Engineer: The target is a NIPSNAP domain-containing protein from Sphingomonadales.

Target sequence: MIRKISTTIAAAAFMLTAVPAYSQDAEQARTTYRIEFLKLKAGQQERWIELGEKYFGPATDAAGQKQPDVHYLMSGPWDIMMVMEMPRGMAMLDSHNPPERAAFRAAFEKVAGGKEAAEKLFAEDDAIVTESMVLYSHTHP

Starting minibinder: MTEKEKEILRKFREIIERNDKDSSYELVDLVEKVDDPEIKDRLLDAARDFAEQRRYGTIPLSYIRDSVKEIVEDN

Co-folded model of the target and the binder:
């Protein structure tokens, strides 16, 4: 089971591409990640998982994007941690409407069965996720 | 646009300014009542941007406010 929801919601539409870098300096390039911590409304964990399995995950795949690694936290104040790779790094945040967001939104509308259905699911996710915190990280080669 | 649609747009603007845990559900319910398909389509986009603003903060509320204002001005 399963990769989850935050790929869609976490500045949604991040897309992993295999476009090679044309710089010799890039062979040890860092990987940038978005890390989300979520608190879920009591009793809604199974529904959140279902939304991911039925809608957000398949839409991420259809958009050609990598689903997050989802961790169900066993301690501390958060319920979920999601780690999502950012293939264009922090540049993905330079625009309100990056192409990854548009690609995901189009895929999600198809998976949901229309724009109106998609917006109901976004609204439900907004209601289920009662609190969140976002961090950005990168690895060292 | 109809008087019904003008009232829906006014309520939409009020709900986004209230910006609380019930707002996203209320926007979807409100937009379902819109008859004009072009207006409905644009309000669905605004409702989606609003939900993303609440969840992620990556879209400022002012962007959404302006999007709704443009719908009013175009119709």
């Amino acid at each position: 089971m399963i990769r989850k929801i935050s790929t869609t919601i976490a500045a949604a539409a991040f897309m992993l591409t295999a476009v090679p870098a044309y710089s010799q300096d890039a062979e040890q390039a860092r990987t940038t990640y978005r890390i989300e911590f979520l608190k879920l409304k009591a009793g809604q964990q199974e529904r959140w998982i279902e939304l991911g399995e039925k809608y957000f995950g398949p839409a991420t795949d259809a958009a050609g994007q990598k689903q997050p690694d989802v961790h169900y936290l066993m301690s501390g104040p958060w319920d979920i941690m999601m780690v999502m790779e950012m293939p264009r790094g922090m540049a993905m945040l330079d625009s309100h409407n990056p192409p990854e967001r548009a690609a995901f939104r189009a895929a999600f509308e198809k998976v949901a069965g229309g724009k109106e259905a998609a917006e109901k699911l976004f609204a439900e996710d907004d209601a289920i996720v009662t609190e969140s915190m976002v961090l950005y990280s990168h690895t060292h080669p | 646009m109809t008087e019904k649609e003008k009232e829906i747009l006014r309520k939409f603007r009020e709900i986004i300014e209230r910006n609380d845990k019930d707002s996203s559900y209320e926007l979807v319910d409100l937009v379902e009542k819109v008859d004009d398909p072009e207006i409905k389509d644009r309000l669905l986009d605004a409702a989606r941007d609003f939900a993303e603003q609440r969840r992620y903060g990556t879209i400022p509320l002012s962007y959404i406010r302006d999007s709704v204002k443009e719908i009013v001005e175009d119709n």

Analyst: All the structures and binding effects here come from computation rather than measurement.

Engineer: For the first round, explain what the binder mutation Asp41→Gly does to binding.

Analyst: It is predicted to impair binding. Asp41, in the binder's third helix, rests against target Lys115 and forms a salt bridge with it. With glycine, the binder has no reliable placement on the target. Losing the charge pair is a plausible cause, and glycine may also loosen the helix. The starting design remains the current lead.

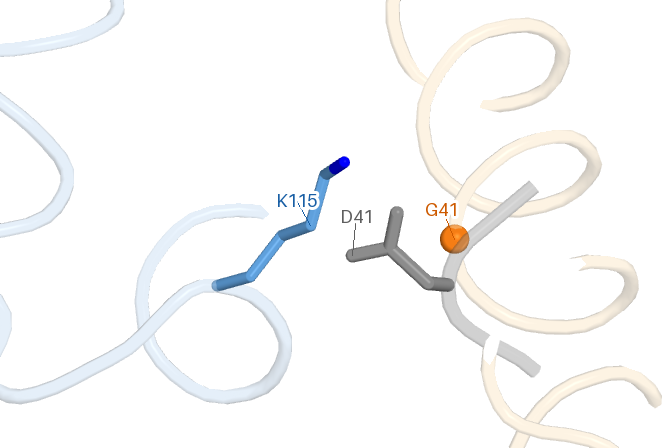
Binder Asp41→Gly is shown with target Lys115, with the old side chain in gray, the new one in orange and the target in blue. Each close-up shows one of several predicted models, with close polar atoms joined by dashes; the text goes by what most predictions agree on, which may be fewer bonds.

Engineer: Claim: the Ile59→Met variant and the current lead bind about equally. True or false?

Analyst: True, as predicted, so Ile59 stays. This binder loop residue lies against target Arg101. Methionine only grazes that arginine, and neighboring Pro60 loses touch with target His96. These loop contacts appear to contribute little.

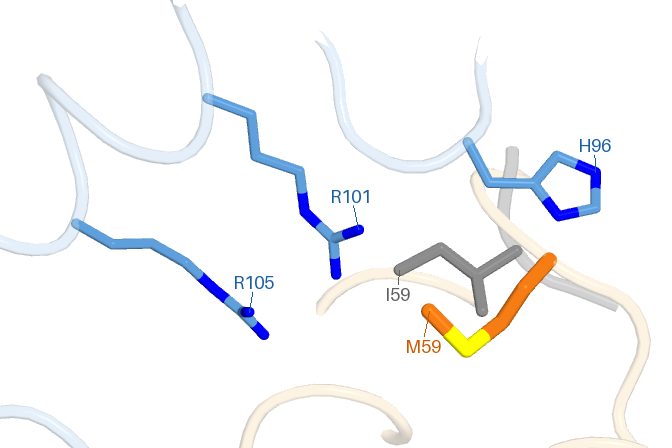
Binder Ile59→Met is shown with target His96, Arg101 and Arg105.

Engineer: If the binder carried Asp41→Gln, would its binding get stronger?

Analyst: No, predicted binding weakens sharply, and again the complex cannot be modelled with confidence. Glutamine suits a helix but has no charge to offer target Lys115. Since both glycine and glutamine do worse, the missing carboxylate is a likelier common cause than helix flexibility. Asp41 stays.

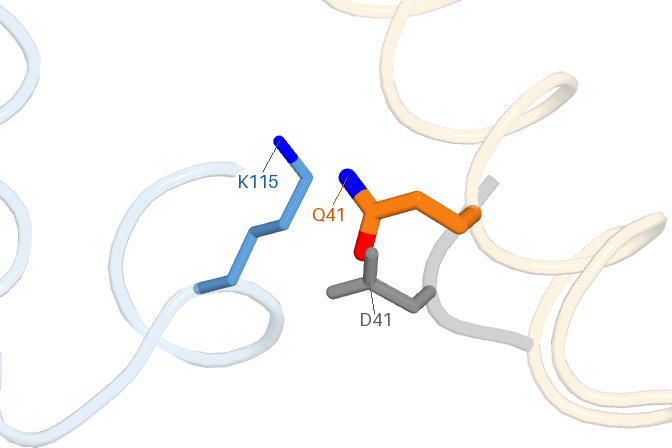
Binder Asp41→Gln is shown with target Lys115.

Engineer: Lys21→Gln/Tyr25→Leu: keep or toss, binding-wise?

Analyst: Keep; predicted binding improves greatly, making this the current lead. Lys21, in a binder loop, has no lasting contact with the target. Glutamine there hydrogen-bonds to the backbone of target Asp126, Ala127 and Val129, and nestles against Ala127 and Thr130. Its amide can both donate and accept hydrogen bonds, which suits exposed backbone at the end of a helix.

In the binder's second helix, Leu25 covers target Ala123, Glu124 and Ala127, just as tyrosine does. Binder Arg48 loses a backbone hydrogen bond with target Glu119. The glutamine's contacts are an appealing explanation, but the mutations arrive together, so neither can take the credit alone.

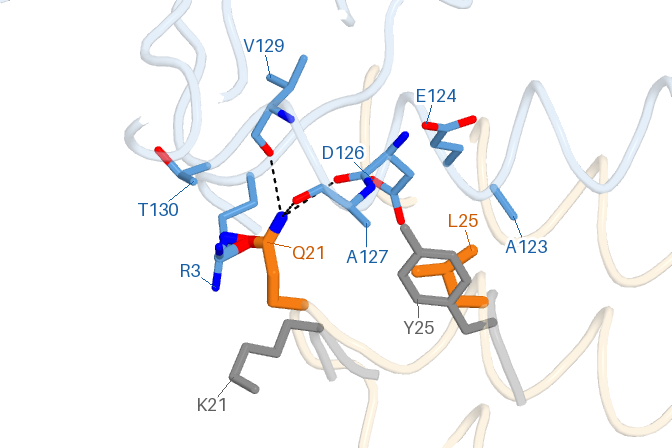
Binder Lys21→Gln/Tyr25→Leu is shown with target residues including Ala123, Glu124, Asp126, Ala127, Val129 and Thr130.

Engineer: What does Val28→Met/Tyr56→Lys do to binding?

Analyst: It leaves predicted binding about the same, so neither mutation is adopted. In the binder's second helix, Met28 keeps valine's contacts with target Glu119 and Lys120 but loses Ala123. In the third, Tyr56 touches target Arg34, whereas lysine touches Arg3. Binder Ala51 also meets target Asp126. These exchanges may each be minor, or they may cancel.

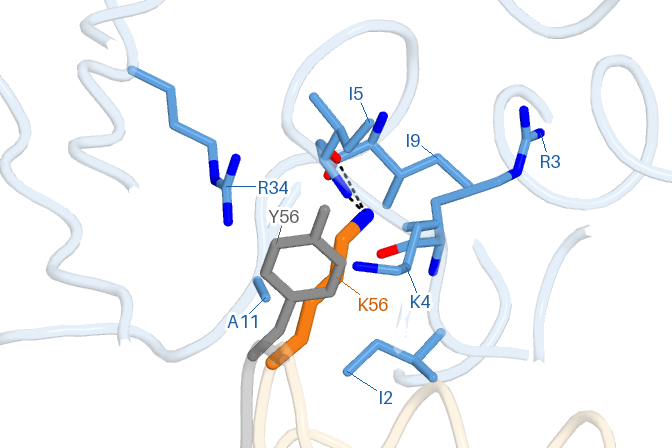
Binder Tyr56→Lys is shown with target residues including Arg3 and Arg34.

Engineer: Claim: Arg18→Lys binds about as well as the current lead. True or false?

Analyst: False; the variant is predicted to bind better and becomes the current lead. Position 18 is in the binder's first helix, where neither side chain steadily contacts the target. Elsewhere, binder Ala51 and Glu52 now settle against target Phe122. A small shift in how the binder sits could be responsible, though the contacts don't show how the mutation would cause it.

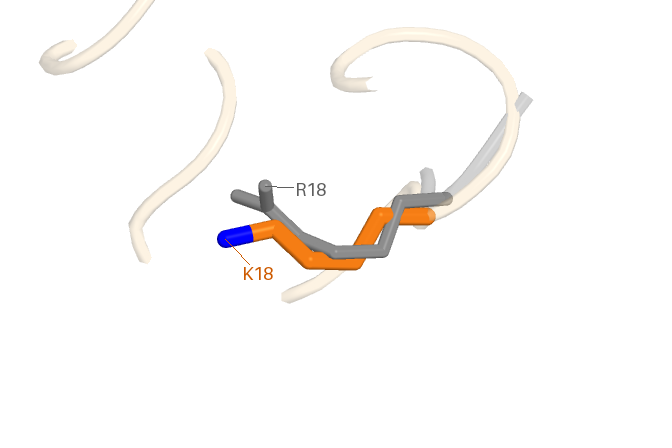
Binder Arg18→Lys is shown, with no target residue near enough to draw.

Engineer: Would Glu32→Ala make binding stronger?

Analyst: No, modelled binding stays about the same, and the current lead stands. Glu32, in the binder's second helix, forms a salt bridge with target Lys120 but also sits near the negative charge of target Glu116. Alanine merely brushes Glu116. Removing an attraction and a repulsion together may leave little net change.

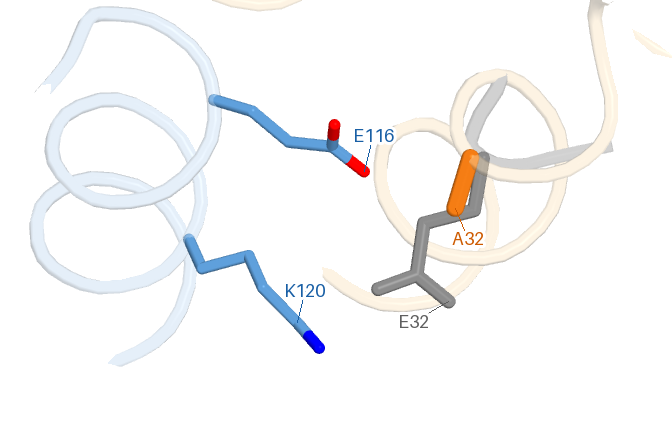
Binder Glu32→Ala is shown with target Glu116 and Lys120.

Engineer: And Glu32→Lys, keep or toss?

Analyst: Keep; computed binding improves, and this is now the current lead. Lys32 lies against target Glu116, putting an opposite charge where there was a like one. It gives up the salt bridge to target Lys120 and brings a positive charge near it, but binder Asp29 takes over that bridge. Binder Leu25 also reaches Lys120, while Val28 leaves target Ala123. Since alanine makes little difference, the gain probably depends on what lysine adds.

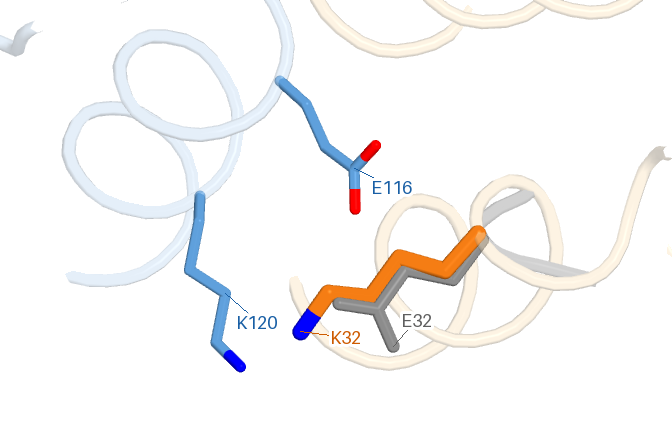
Binder Glu32→Lys is shown with target Glu116 and Lys120.

Engineer: Explain how Val72→Ala affects binding.

Analyst: Predicted binding is essentially unchanged. Neither residue engages the target from this spot in the binder's fourth helix, so the smaller side chain has no interface contact to lose. Val72 stays.

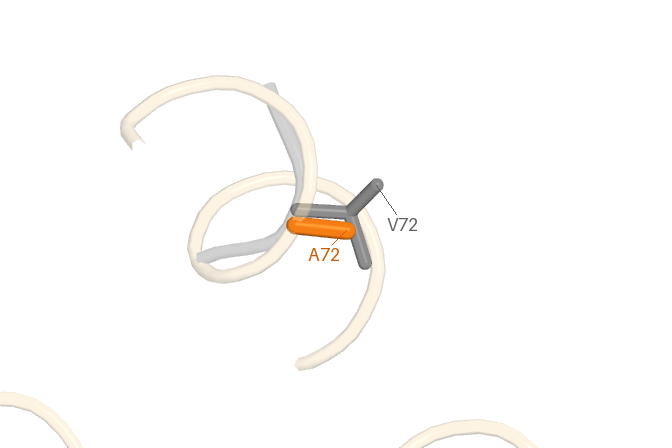
Binder Val72→Ala is shown, with no target residue within drawing range.

Engineer: True or false: the Arg54→Leu variant and the current lead bind about equally.

Analyst: False; the variant is predicted to bind far worse and is dropped. Arg54, in the binder's third helix, makes a salt bridge with target Asp126. Leucine still touches the aspartate but cannot pair with its charge. Binder Gln21 also loses its hydrogen bonds to the backbone of target Asp126 and Val129, which suggests that the arginine helps hold this whole patch together. A new contact between binder Tyr56 and target Glu36 evidently doesn't compensate.

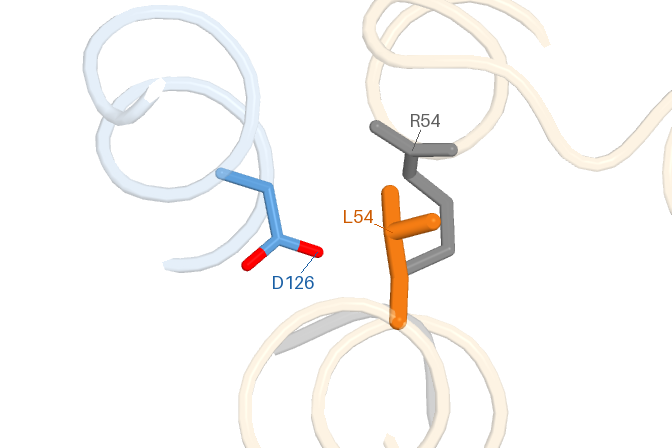
Binder Arg54→Leu is shown with target Asp126.

Engineer: If the binder carried Glu38→Asp, would it bind more tightly?

Analyst: No, binding is expected to stay about the same, so Glu38 remains. The mutation shortens a side chain in the binder's third helix while keeping its charge, and neither version has a steady partner on the target.

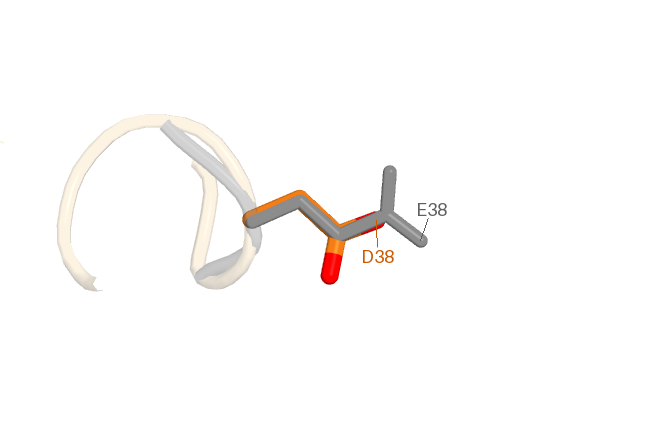
Binder Glu38→Asp is shown, with no target residue close enough to appear.

Engineer: This round is Arg13→Asn/Val72→Ala. Keep or toss?

Analyst: Either, since predicted binding is much the same. These positions, in the binder's first and fourth helices, make no persistent target contact before or after. The current lead carries on without them.

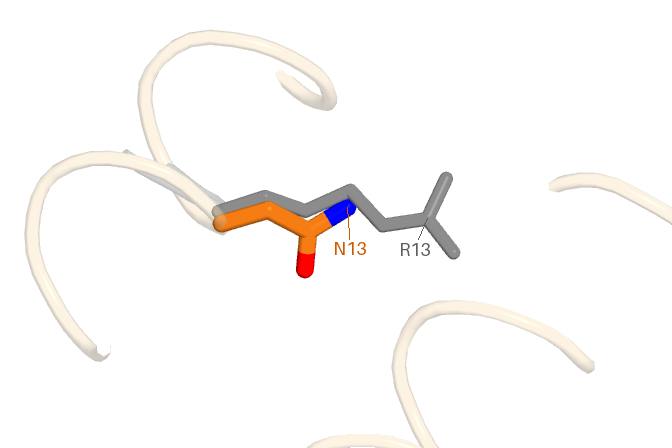
Binder Arg13→Asn is shown, with no target residue near enough to draw.

Engineer: Explain what Lys32→Tyr does to binding.

Analyst: It severely impairs predicted binding, so Lys32 stays. Tyrosine still lies against target Glu116 and adds a hydrogen bond to its backbone, and binder Lys40 presses against that glutamate too. But the positive charge at position 32 is gone, binder Asp22 loses a salt bridge with target Lys41, and binder Pro60 leaves target His96. Charge may be only part of it: neutral alanine does about as well as glutamate here, so the bulky ring may also be shifting the binder.

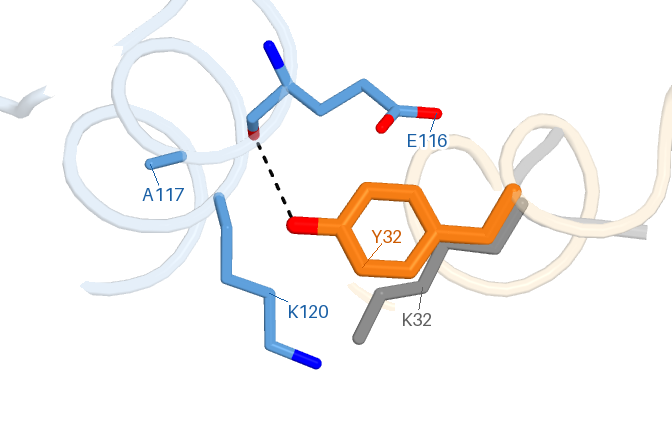
Binder Lys32→Tyr is shown with target Glu116, Ala117 and Lys120.

Engineer: Claim: Leu44→Glu and the current lead bind about equally. True or false?

Analyst: False; the variant binds worse in the predictions and is set aside. Leu44, in the binder's third helix, fits against target Lys115, Glu116 and Glu119. Glutamate touches the same residues but puts a negative charge beside the acidic ones, which probably repel it.

The rest of the interface rearranges too. Binder Ala47 meets target Glu119, binder Arg55 meets target Leu38, and binder Glu52 pairs with target Arg105. Meanwhile binder Asp22 loses target Lys41, and binder Leu25 loses target Lys120 and Glu124.

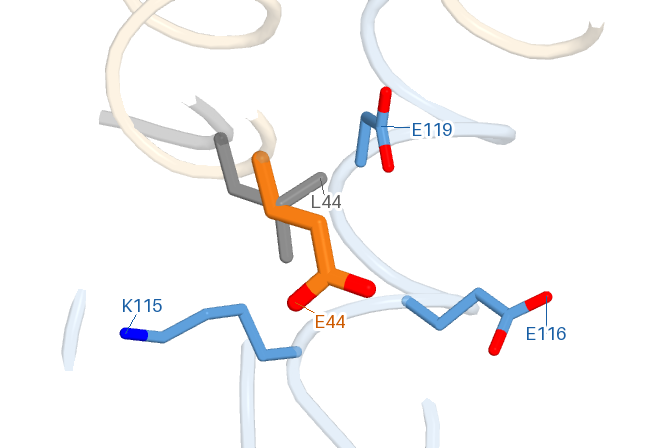
Binder Leu44→Glu is shown with target Lys115, Glu116 and Glu119.

Engineer: Would binding get stronger with Glu52→Ile?

Analyst: No, it is predicted to weaken greatly, so Glu52 stays. From the binder's third helix, this glutamate lies along target Arg101 and Phe122 and forms a salt bridge with the arginine. Isoleucine holds on to neither. Other salt bridges vanish as well: binder Asp45 with target Arg105, binder Arg48 with target Glu119, and binder Asp49 with target Arg101. Glu52 seems to support a wider charged network along the helix.

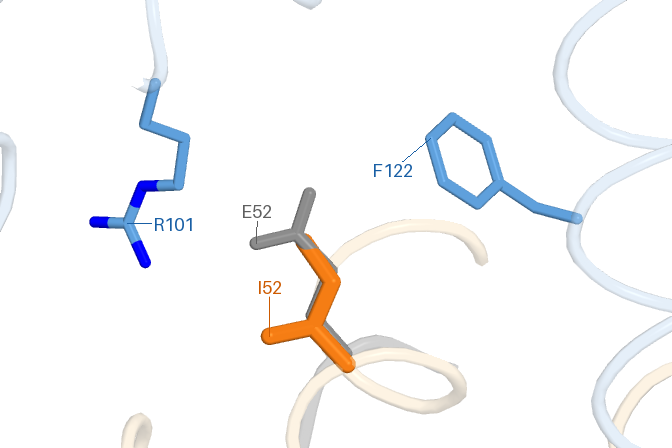
Binder Glu52→Ile is shown with target Arg101 and Phe122.

Engineer: Lys32→Glu/Leu44→Tyr: keep or toss?

Analyst: Toss; modelled binding worsens. Glu32 regains its bridge to target Lys120 but again faces the like charge of Glu116, and binder Leu25 and Asp29 lose Lys120. Tyr44 keeps target Glu116 and Glu119 but misses Lys115, and binder Lys40 loses its bridge to Glu116. Binder Val28 and Ala51 do gain contacts, with target Ala123 and Asp126 respectively. Undoing the earlier gain at position 32 could explain the decline, so tyrosine's own effect is unclear.

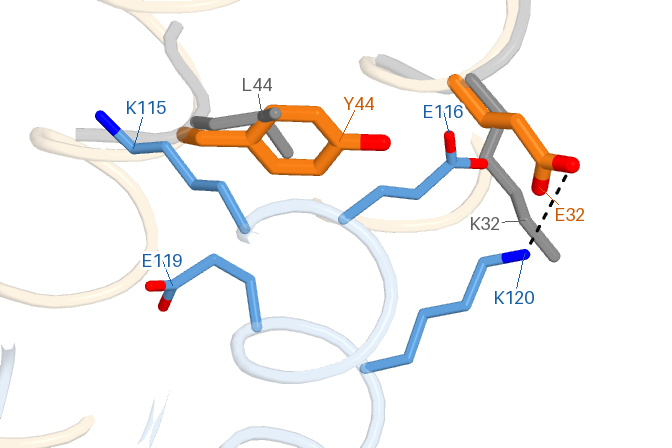
Binder Lys32→Glu/Leu44→Tyr is shown with target Lys115, Glu116, Glu119 and Lys120.

Engineer: What does Thr2→Ser/Lys11→Arg do to binding?

Analyst: It is predicted to impair binding greatly, and both mutations are discarded. Position 2 is in the binder's opening loop and position 11 is in its first helix, and neither has a stable target contact in either form. The only contact change is that binder Ala51 meets target Asp126, which doesn't explain the result.

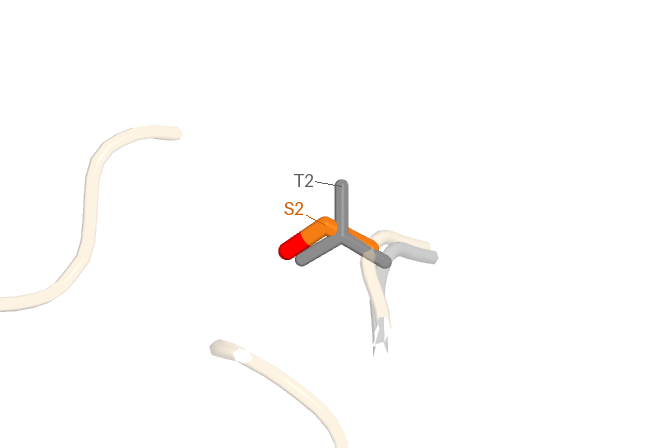
Binder Thr2→Ser is shown, with no target residue within drawing range.

Engineer: Claim: the Asp49→Trp variant matches the current lead in binding. True or false?

Analyst: False; its computed binding is worse, so Asp49 stays. This aspartate in the binder's third helix pairs with target Arg101, whereas tryptophan only skims Arg105. Binder Glu52 switches its salt bridge from target Arg101 to Arg105, and binder Asp45 loses its own to Arg105. Binder Pro60 also leaves target His96, while binder Ala51 gains target Asp126. The likely cost is that Arg101 loses its acidic partners.

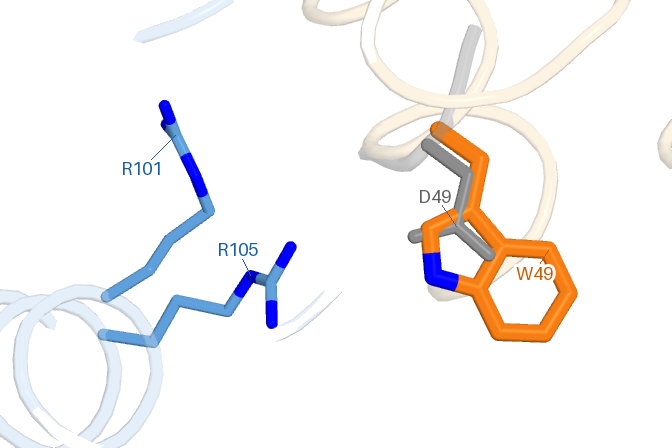
Binder Asp49→Trp is shown with target Arg101 and Arg105.

Engineer: Which design comes out best overall?

Analyst: The one carrying Arg18→Lys/Lys21→Gln/Tyr25→Leu/Glu32→Lys. It is predicted to bind far better than the starting design, and its interface is modelled with confidence.

Final sequence: MTEKEKEILRKFREIIEKNDQDSSLELVDLVKKVDDPEIKDRLLDAARDFAEQRRYGTIPLSYIRDSVKEIVEDN

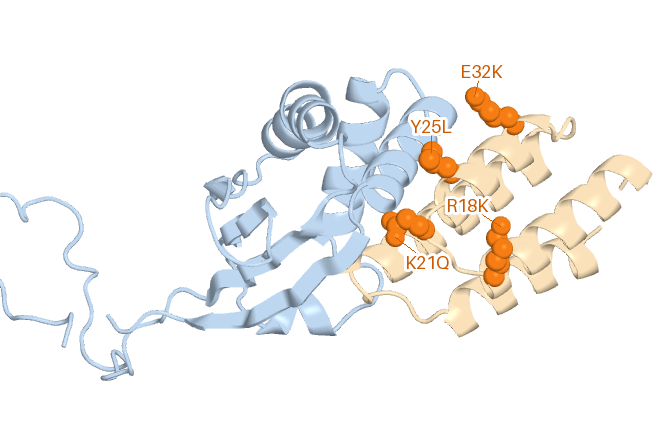
The whole final complex is shown with the target in pale blue, the binder in pale orange and the side chains that differ from the start as orange spheres.

Engineer: So what does this target want from a binder?

Analyst: The predictions favor matched charges along the binder's third helix: Asp41 for target Lys115, acidic side chains at 49 and 52 for target Arg101, and Arg54 for target Asp126. Binder Lys40, Asp45, Arg48 and Arg55 also form salt bridges, though no round tests them. At binder position 44, uncharged leucine is preferred to an acid.

In the second helix, they favor lysine at 32 beside target Glu116, with binder Asp29 pairing with target Lys120. They also favor binder Gln21 and Leu25 together, an amide for the target backbone around Asp126 to Val129 and an aliphatic side chain over target Ala123 and Ala127. Binder Lys18 helps, apparently indirectly.

They argue against removing the charges at binder positions 41, 49, 52 and 54, or placing tyrosine at 32. Positions away from the interface often tolerate change, but Thr2→Ser/Lys11→Arg shows that even conservative mutations there can carry a large predicted cost.